User: A tryptophan in a loop near the C-terminus of this target, a YggL family protein from Uliginosibacterium sp., lies against a nanobody's CDR2. What do the predictions say about replacements across this interface?

Target: METTKVSRNRVRRLNTRQRKKLYLGEFQELLFELRVEFRTPLEAGAYYQVWDPLILFIEARGLAVAGLGGRFPLAATDGLIFAANRGSPTDADRAAVLAWLEARPEVLSVAAGEFTDAWHGEGGL

Starting nanobody: QVQLVESGGGLVQAGGSLRLSCAASGFTSGIFKMAWYRQAPGKEREWVAAIKILNGRTKYADSVKGRFTISRDNAKNTVYLQMNSLKPEDTAVYYCYVRDGGSYWGQGTQVTVSA

Predicted starting complex, target first:
């Protein structure tokens, strides 16, 4: 079975234009998954009071978010954090998002996943 | 309720064109990426094309680059796959894929390219 990843040896042979078009090497784009659990299930109004400031915080770091919704009342949710334009979140970005969410009185727990490829990994292919 | 509605498949002669559509609804927040995959009989499902919804950036499998174009209509939460210069090797069931924090698959639409 063909893996969805391009081998490191092939990546080394590609020129800069090829790597950019394929989102490989220095142009690789990463994301991390985020899971949030709330102390009590949130209705839509209470959820958006957490969500709206979170979005402002994320966007201020040059990042974007997908997911983090679901069926109300919402006890837990999942999402993705990624760079708004070309690029990837950093370790500092992931730590900052976790700390921000851990500081919310509504949040019971938050966990971030490892960085994964936005294009070539299992979520990408 | 999350729903993916695929359309546009069919039978076409080699060299012809088809346009697939995938309308996504029921997502409570932003979509990260929409993509097309395909699966020919007896083969593994393979990725064809993808588009990141926020910035419109695209990526294509080598086998379709230059012939297929993925595009989006943000107002309708819909992506399209314009398939030109079709070959018998493009015959497959084509699946829409959406990622938002979870992963969602459509039921597929058949594309058959006759020699």
């Amino acid at each position: 079975m063909e893996t969805t990843k391009v081998s490191r040896n092939r990546v080394r042979r590609l020129n800069t234009r090829q790597r950019k078009k394929l989102y490989l090497g220095e142009f690789q784009e990463l994301l991390f998954e985020l899971r949030v659990e709330f102390r009590t299930p949130l209705e839509a109004g209470a959820y958006y009071q957490v969500w709206d400031p979170l979005i402002l915080f994320i966007e201020a770091r040059g990042l974007a978010v997908a997911g983090l919704g679901g069926r109300f009342p919402l006890a837990a949710t999942d999402g993705l954090i990624f760079a708004a334009n070309r690029g990837s979140p950093t370790d500092a970005d992931r730590a900052a998002v976790l700390a921000w969410l851990e500081a919310r009185p509504e949040v019971l727990s938050v966990a971030a996943g490892e960085f994964t490829d936005a294009w070539h990994g299992e979520g990408g292919l | 309720q999350v729903q993916l509605v695929e359309s546009g498949g069919g039978l076409v002669q080699a060299g012809g064109s088809l346009r697939l559509s995938c309308a996504a609804s029921g997502f409570t927040s932003g979509i990260f990426k929409m993509a097309w995959y395909r699966q020919a009989p007896g083969k593994e499902r393979e990725w064809v094309a993808a588009i990141k919804i926020l910035n419109g950036r695209t990526k294509y499998a080598d086998s379709v680059k230059g012939r297929f174009t993925i595009s989006r209509d943000n107002a309708k939460n819909t992506v399209y796959l314009q398939m030109n210069s079709l070959k018998p090797e493009d015959t497959a069931v084509y699946y829409c894929y959406v990622r938002d924090g979870g992963s969602y698959w459509g039921q597929g639409t058949q594309v058959t390219v006759s020699a």

Expert: All structures and outcomes here are computed, and none is measured. Numbering runs sequentially along each chain, with no antibody scheme. That tryptophan, target W119, neighbours a sheet surface bearing L31, E33, L80 and F82, and a glycine-rich loop from G67 to G70. Replacements are always in the binder, and each design is built on and compared with the baseline, the best so far.

User: What does R99Y/G101T do in CDR3?

Expert: The modelled interface deteriorates sharply, leaving no reliable binding mode. In the baseline, R99 forms a salt bridge with target E33 and rests against L80, while G101 only grazes the target. Tyrosine cannot supply that charge, though the pairing leaves the cause open.

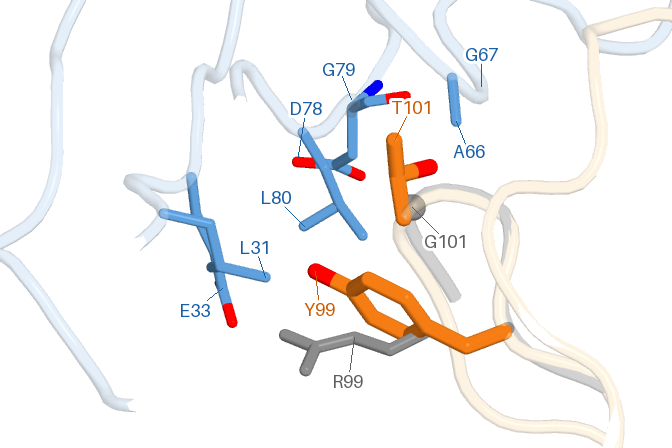
R99Y/G101T near target E33, D78 and L80, with old side chains gray, new ones orange and target residues blue. Only one of the repeated predictions is pictured each time, with dashes for its possible hydrogen bonds; the text counts only contacts that most of the models share.

User: And L54I/K59R in CDR2?

Expert: That design is expected to be a weaker binder. Isoleucine keeps leucine's contact with target F82. Arginine stays against target Y23, W119 and H120 and adds a hydrogen bond to H120, but gives up lysine's contact with L22. That loss may matter, although neither replacement is isolated.

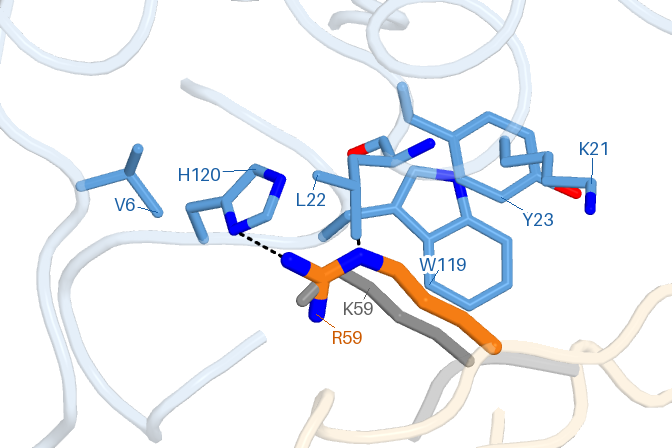
K59R beside target L22, Y23, W119 and H120.

User: How about K59T/R99L?

Expert: Expect a much weaker binder, with no dependable placement. Threonine is probably too short to span target L22, Y23, W119 and H120 as K59 does. Leucine at 99 might suit target L80, but cannot pair with E33. Either could be responsible.

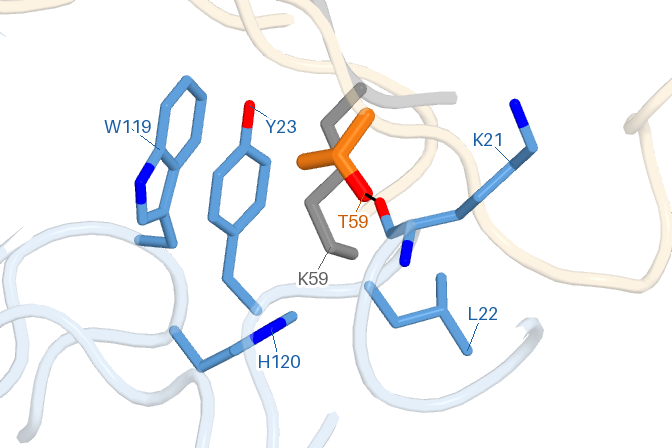
K59T with target L22, Y23, W119 and H120.

User: What happens with G30S/R99N?

Expert: The modelled interface deteriorates badly, and the docking becomes uncertain. G30, in CDR1, makes a backbone-to-backbone hydrogen bond with target G67, which serine could in principle keep. Asparagine at 99 is polar, but lacks arginine's reach and charge.

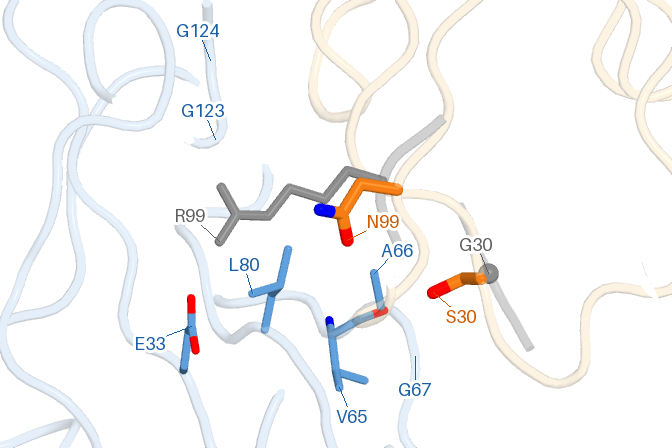
G30S/R99N near target E33, G67 and L80.

User: What about R99T alone?

Expert: It too is expected to be a much weaker binder, without a trustworthy pose. This isolates position 99. Arginine's long stem lies against target L80 while its charged tip meets E33, and a short, neutral threonine apparently cannot do that job.

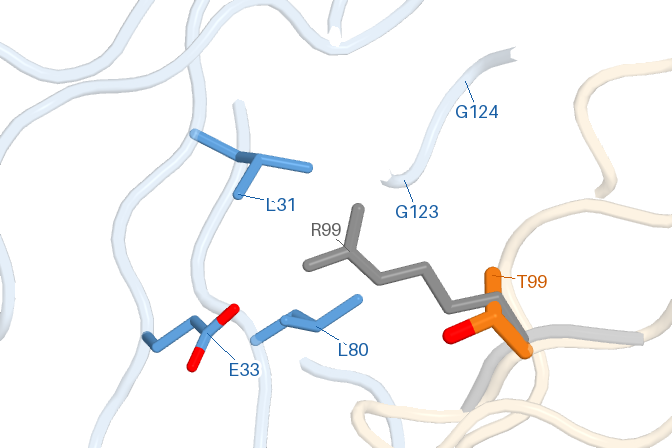
R99T facing target L31, E33 and L80.

User: How does K52W/G101R fare?

Expert: The modelled interface deteriorates severely, and no convincing complex emerges. K52, in CDR2, lies along target W119 and forms a salt bridge with E29. Tryptophan removes that charge, while arginine adds bulk where glycine sits near target D78 to L80. Their effects cannot be separated.

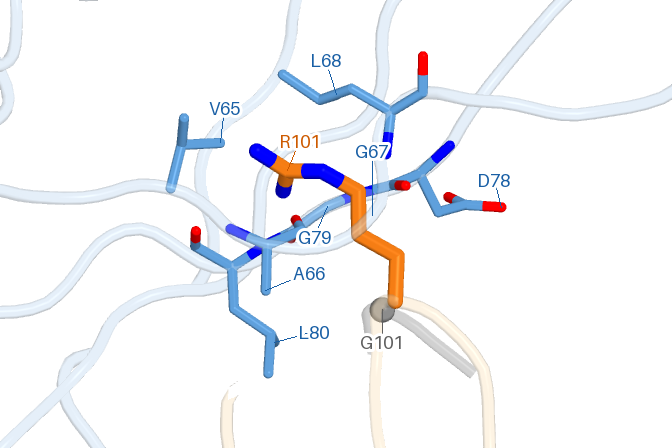
G101R near target G67, D78, G79 and L80.

User: And F32Y in CDR1?

Expert: A weaker binder is expected, and its placement is uncertain. F32 nestles among target L31, L80, F82 and A118, all nonpolar. Tyrosine's hydroxyl plausibly finds neither room nor a hydrogen-bond partner there.

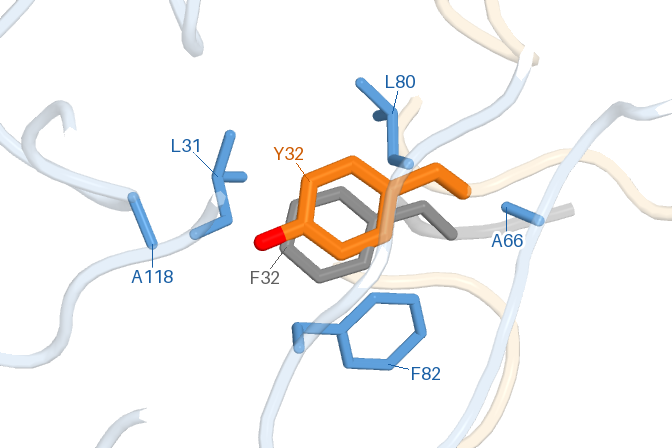
F32Y among target L31, L80, F82 and A118.

User: What does S29R do in the same loop?

Expert: The modelled interface improves, making this the new baseline. Serine touches target W51 and G67 and hydrogen-bonds to the G67 backbone. Arginine instead stretches along G67 to G70 and reaches target D78, forming a salt bridge and a hydrogen bond to its backbone. These gains seem to outweigh losing binder T28's bond to G70 and binder D100's packing against G67.

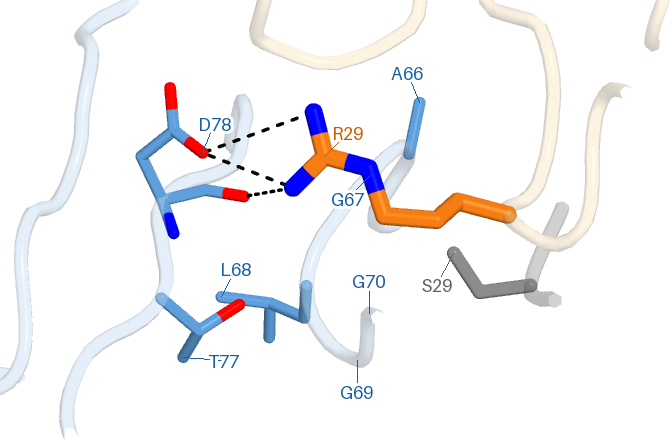
S29R alongside target G67 to G70 and D78.

User: What comes of G30S/R57H?

Expert: This is expected to be a stronger binder, and both replacements carry forward. S30 keeps the backbone pairing with target G67 and adds another hydrogen bond to that backbone. In CDR2, R57 touches target Y23, R86 and W119 and pairs with E29, but puts its positive charge near R86's. Histidine keeps only the W119 contact, perhaps relieving repulsion.

Elsewhere, binder W47 gains a hydrogen bond to the target backbone at W119, as do Y97 and S103 at E122. Neither replacement can take sole credit.

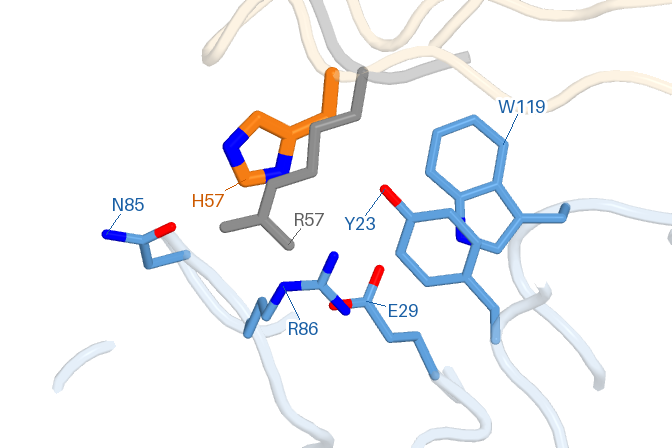
R57H near target E29, R86 and W119.

User: And G101S?

Expert: The modelled interface is essentially level, so the baseline stays. Where glycine makes only glancing contact, serine settles against target D78, G79 and L80 and hydrogen-bonds to D78. However, binder K33 and Y37 lose hydrogen bonds to the target backbone from W119 to G121, which may cancel the gain.

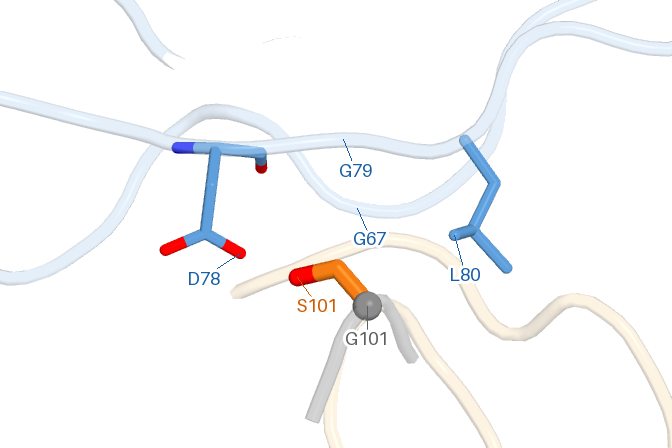
G101S beside target D78, G79 and L80.

User: What about K52L/R99K?

Expert: The design is expected to be a much weaker binder, and its pose shifts. L52 still touches target W119 and K99 still touches L80, but the salt bridges to E29 and E33 both disappear. Binder H57 picks up a hydrogen bond to E29, apparently too little compensation. Keeping a positive charge at 99 does not preserve the E33 pairing here.

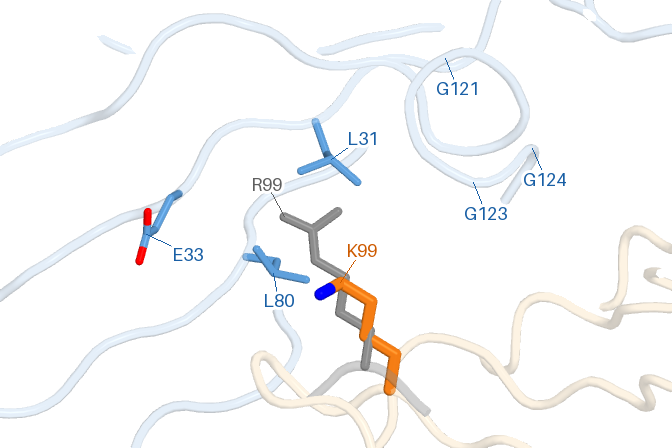
R99K near target L31, E33 and L80.

User: And K52L by itself?

Expert: The modelled interface deteriorates, though less than with R99K included. Leucine retains the contact with target W119 but cannot pair with E29, suggesting that lysine's charged tip matters as well as its stem. Binder K59's hydrogen bond to H120 and binder D62's salt bridge to R10 also go.

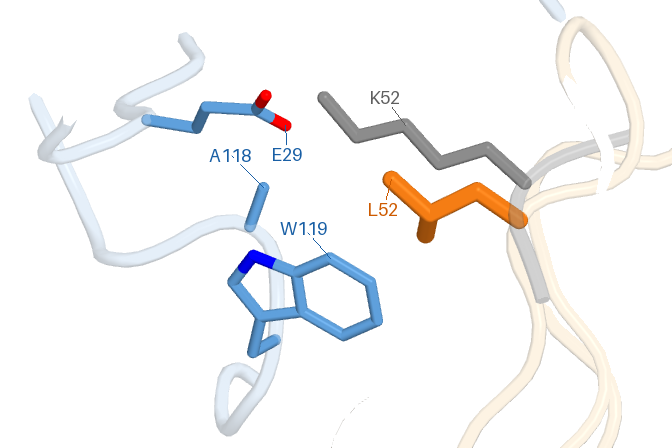
K52L between target E29 and W119.

User: How does L54I/D100Q turn out?

Expert: A far weaker binder is expected, with no credible docking. In the baseline, L54 leans on target F82, and D100, in CDR3, hydrogen-bonds backbone to backbone with target G67. Isoleucine changes the branching, while glutamine is longer than aspartate and uncharged. This pair alone cannot show which matters.

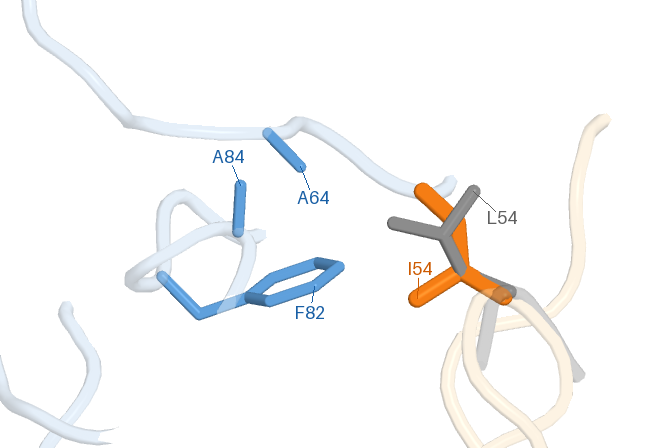
L54I near target A64, F82 and A84.

User: What does D100Q do alone?

Expert: The modelled interface again deteriorates sharply, with no settled pose, so L54I is not needed for such a drop. D100's bond to target G67 uses backbone atoms that glutamine also has, so the contacts do not explain the result. An effect on CDR3's shape is possible.

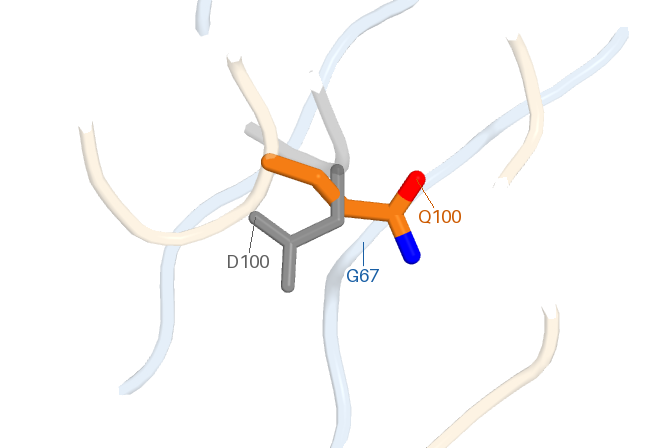
D100Q next to target G67.

User: And I51V/R99Y?

Expert: Expect a much weaker binder that cannot be placed reliably. I51, in CDR2, only brushes target W119, whereas R99 holds E33 and L80. Given the other replacements at 99, losing arginine is the likelier cause, although valine's effect is not isolated.

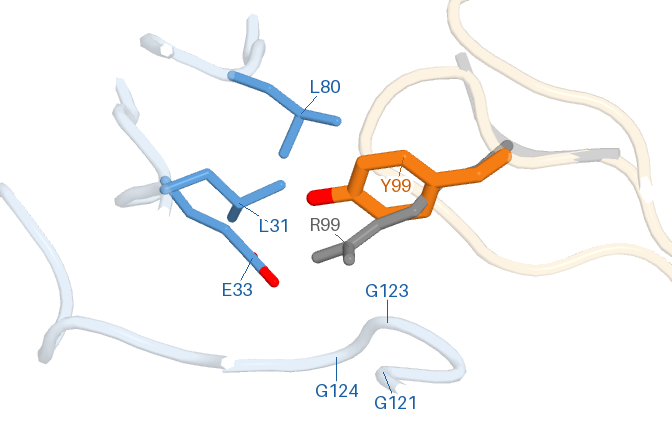
R99Y facing target L31, E33 and L80.

User: What happens with S30D/F32W?

Expert: The modelled interface deteriorates greatly, and the binding mode is unresolved. Aspartate brings a negative charge to where S30 bonds with the target's G67 backbone. Tryptophan enlarges the ring that sits among target L31, L80, F82 and A118. Crowding would fit the F32Y result, but either replacement could contribute.

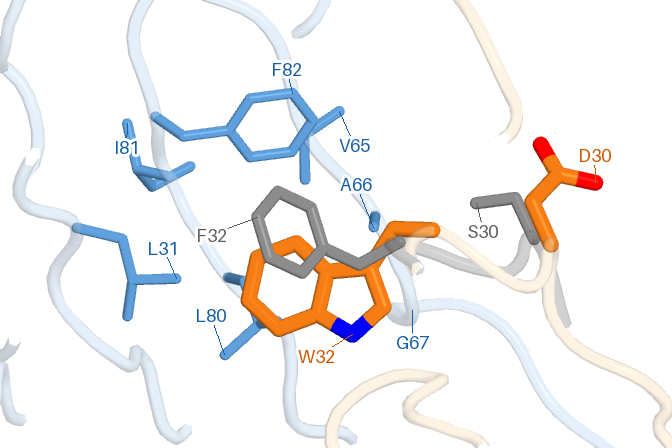
S30D/F32W near target L31, G67, L80 and F82.

User: What about D100Q/G101S?

Expert: It is expected to be a stronger binder and becomes the baseline. Q100 lies against target G67 in place of the backbone hydrogen bond, and S101 rests on D78 and G79. Binder T28 regains its bond to G70 and K59 its contact with L22, while R29 loses its links to D78 and S30 its extra bond to G67.

Separately, D100Q is a large setback and G101S is neutral, so the benefit depends on the combination. The neighbours may reshape CDR3 together, but the contacts do not establish that.

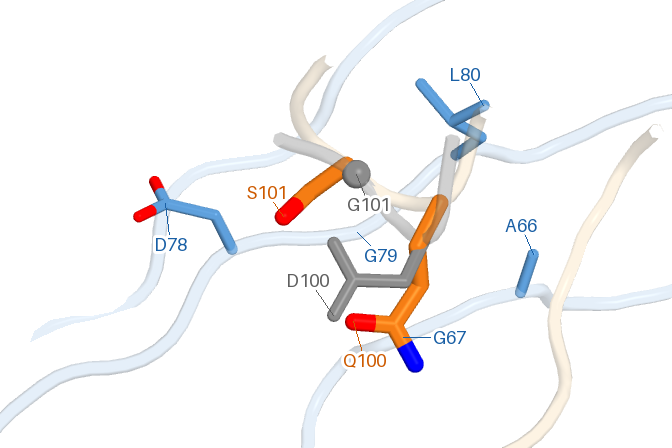
D100Q/G101S beside target G67, D78 and G79.

User: Which design is best overall?

Expert: This one, carrying S29R/G30S/R57H/D100Q/G101S. It is expected to be a much stronger binder than the start, and its interface is confidently modelled.

Final nanobody: QVQLVESGGGLVQAGGSLRLSCAASGFTRSIFKMAWYRQAPGKEREWVAAIKILNGHTKYADSVKGRFTISRDNAKNTVYLQMNSLKPEDTAVYYCYVRQSGSYWGQGTQVTVSA

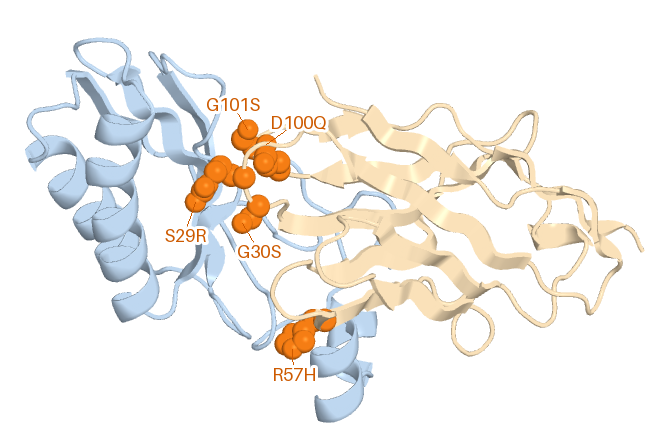
The whole final complex, with the target pale blue, the binder pale orange and side chains that differ from the start as orange spheres.

User: What does this target want from a binder?

Expert: The predictions favor long, positive side chains that lie on a nonpolar surface and end at an acid: binder R99 across target L80 to E33, and K52 along W119 to E29. Every design replacing either fares worse. They also favor phenylalanine at 32, in the hydrophobic patch of target L31, L80, F82 and A118. Lysine at 59 spans target L22, Y23 and W119, though it is only ever replaced alongside another residue.

Around target G67 and D78, the predictions favor arginine at 29, although its salt bridge does not persist, a small serine at 30 together with histidine at 57, and glutamine at 100 paired with serine at 101. They argue against larger rings at 32, removing the charge at 52 or 99, introducing Q100 alone and, more tentatively, placing a positive charge beside target R86.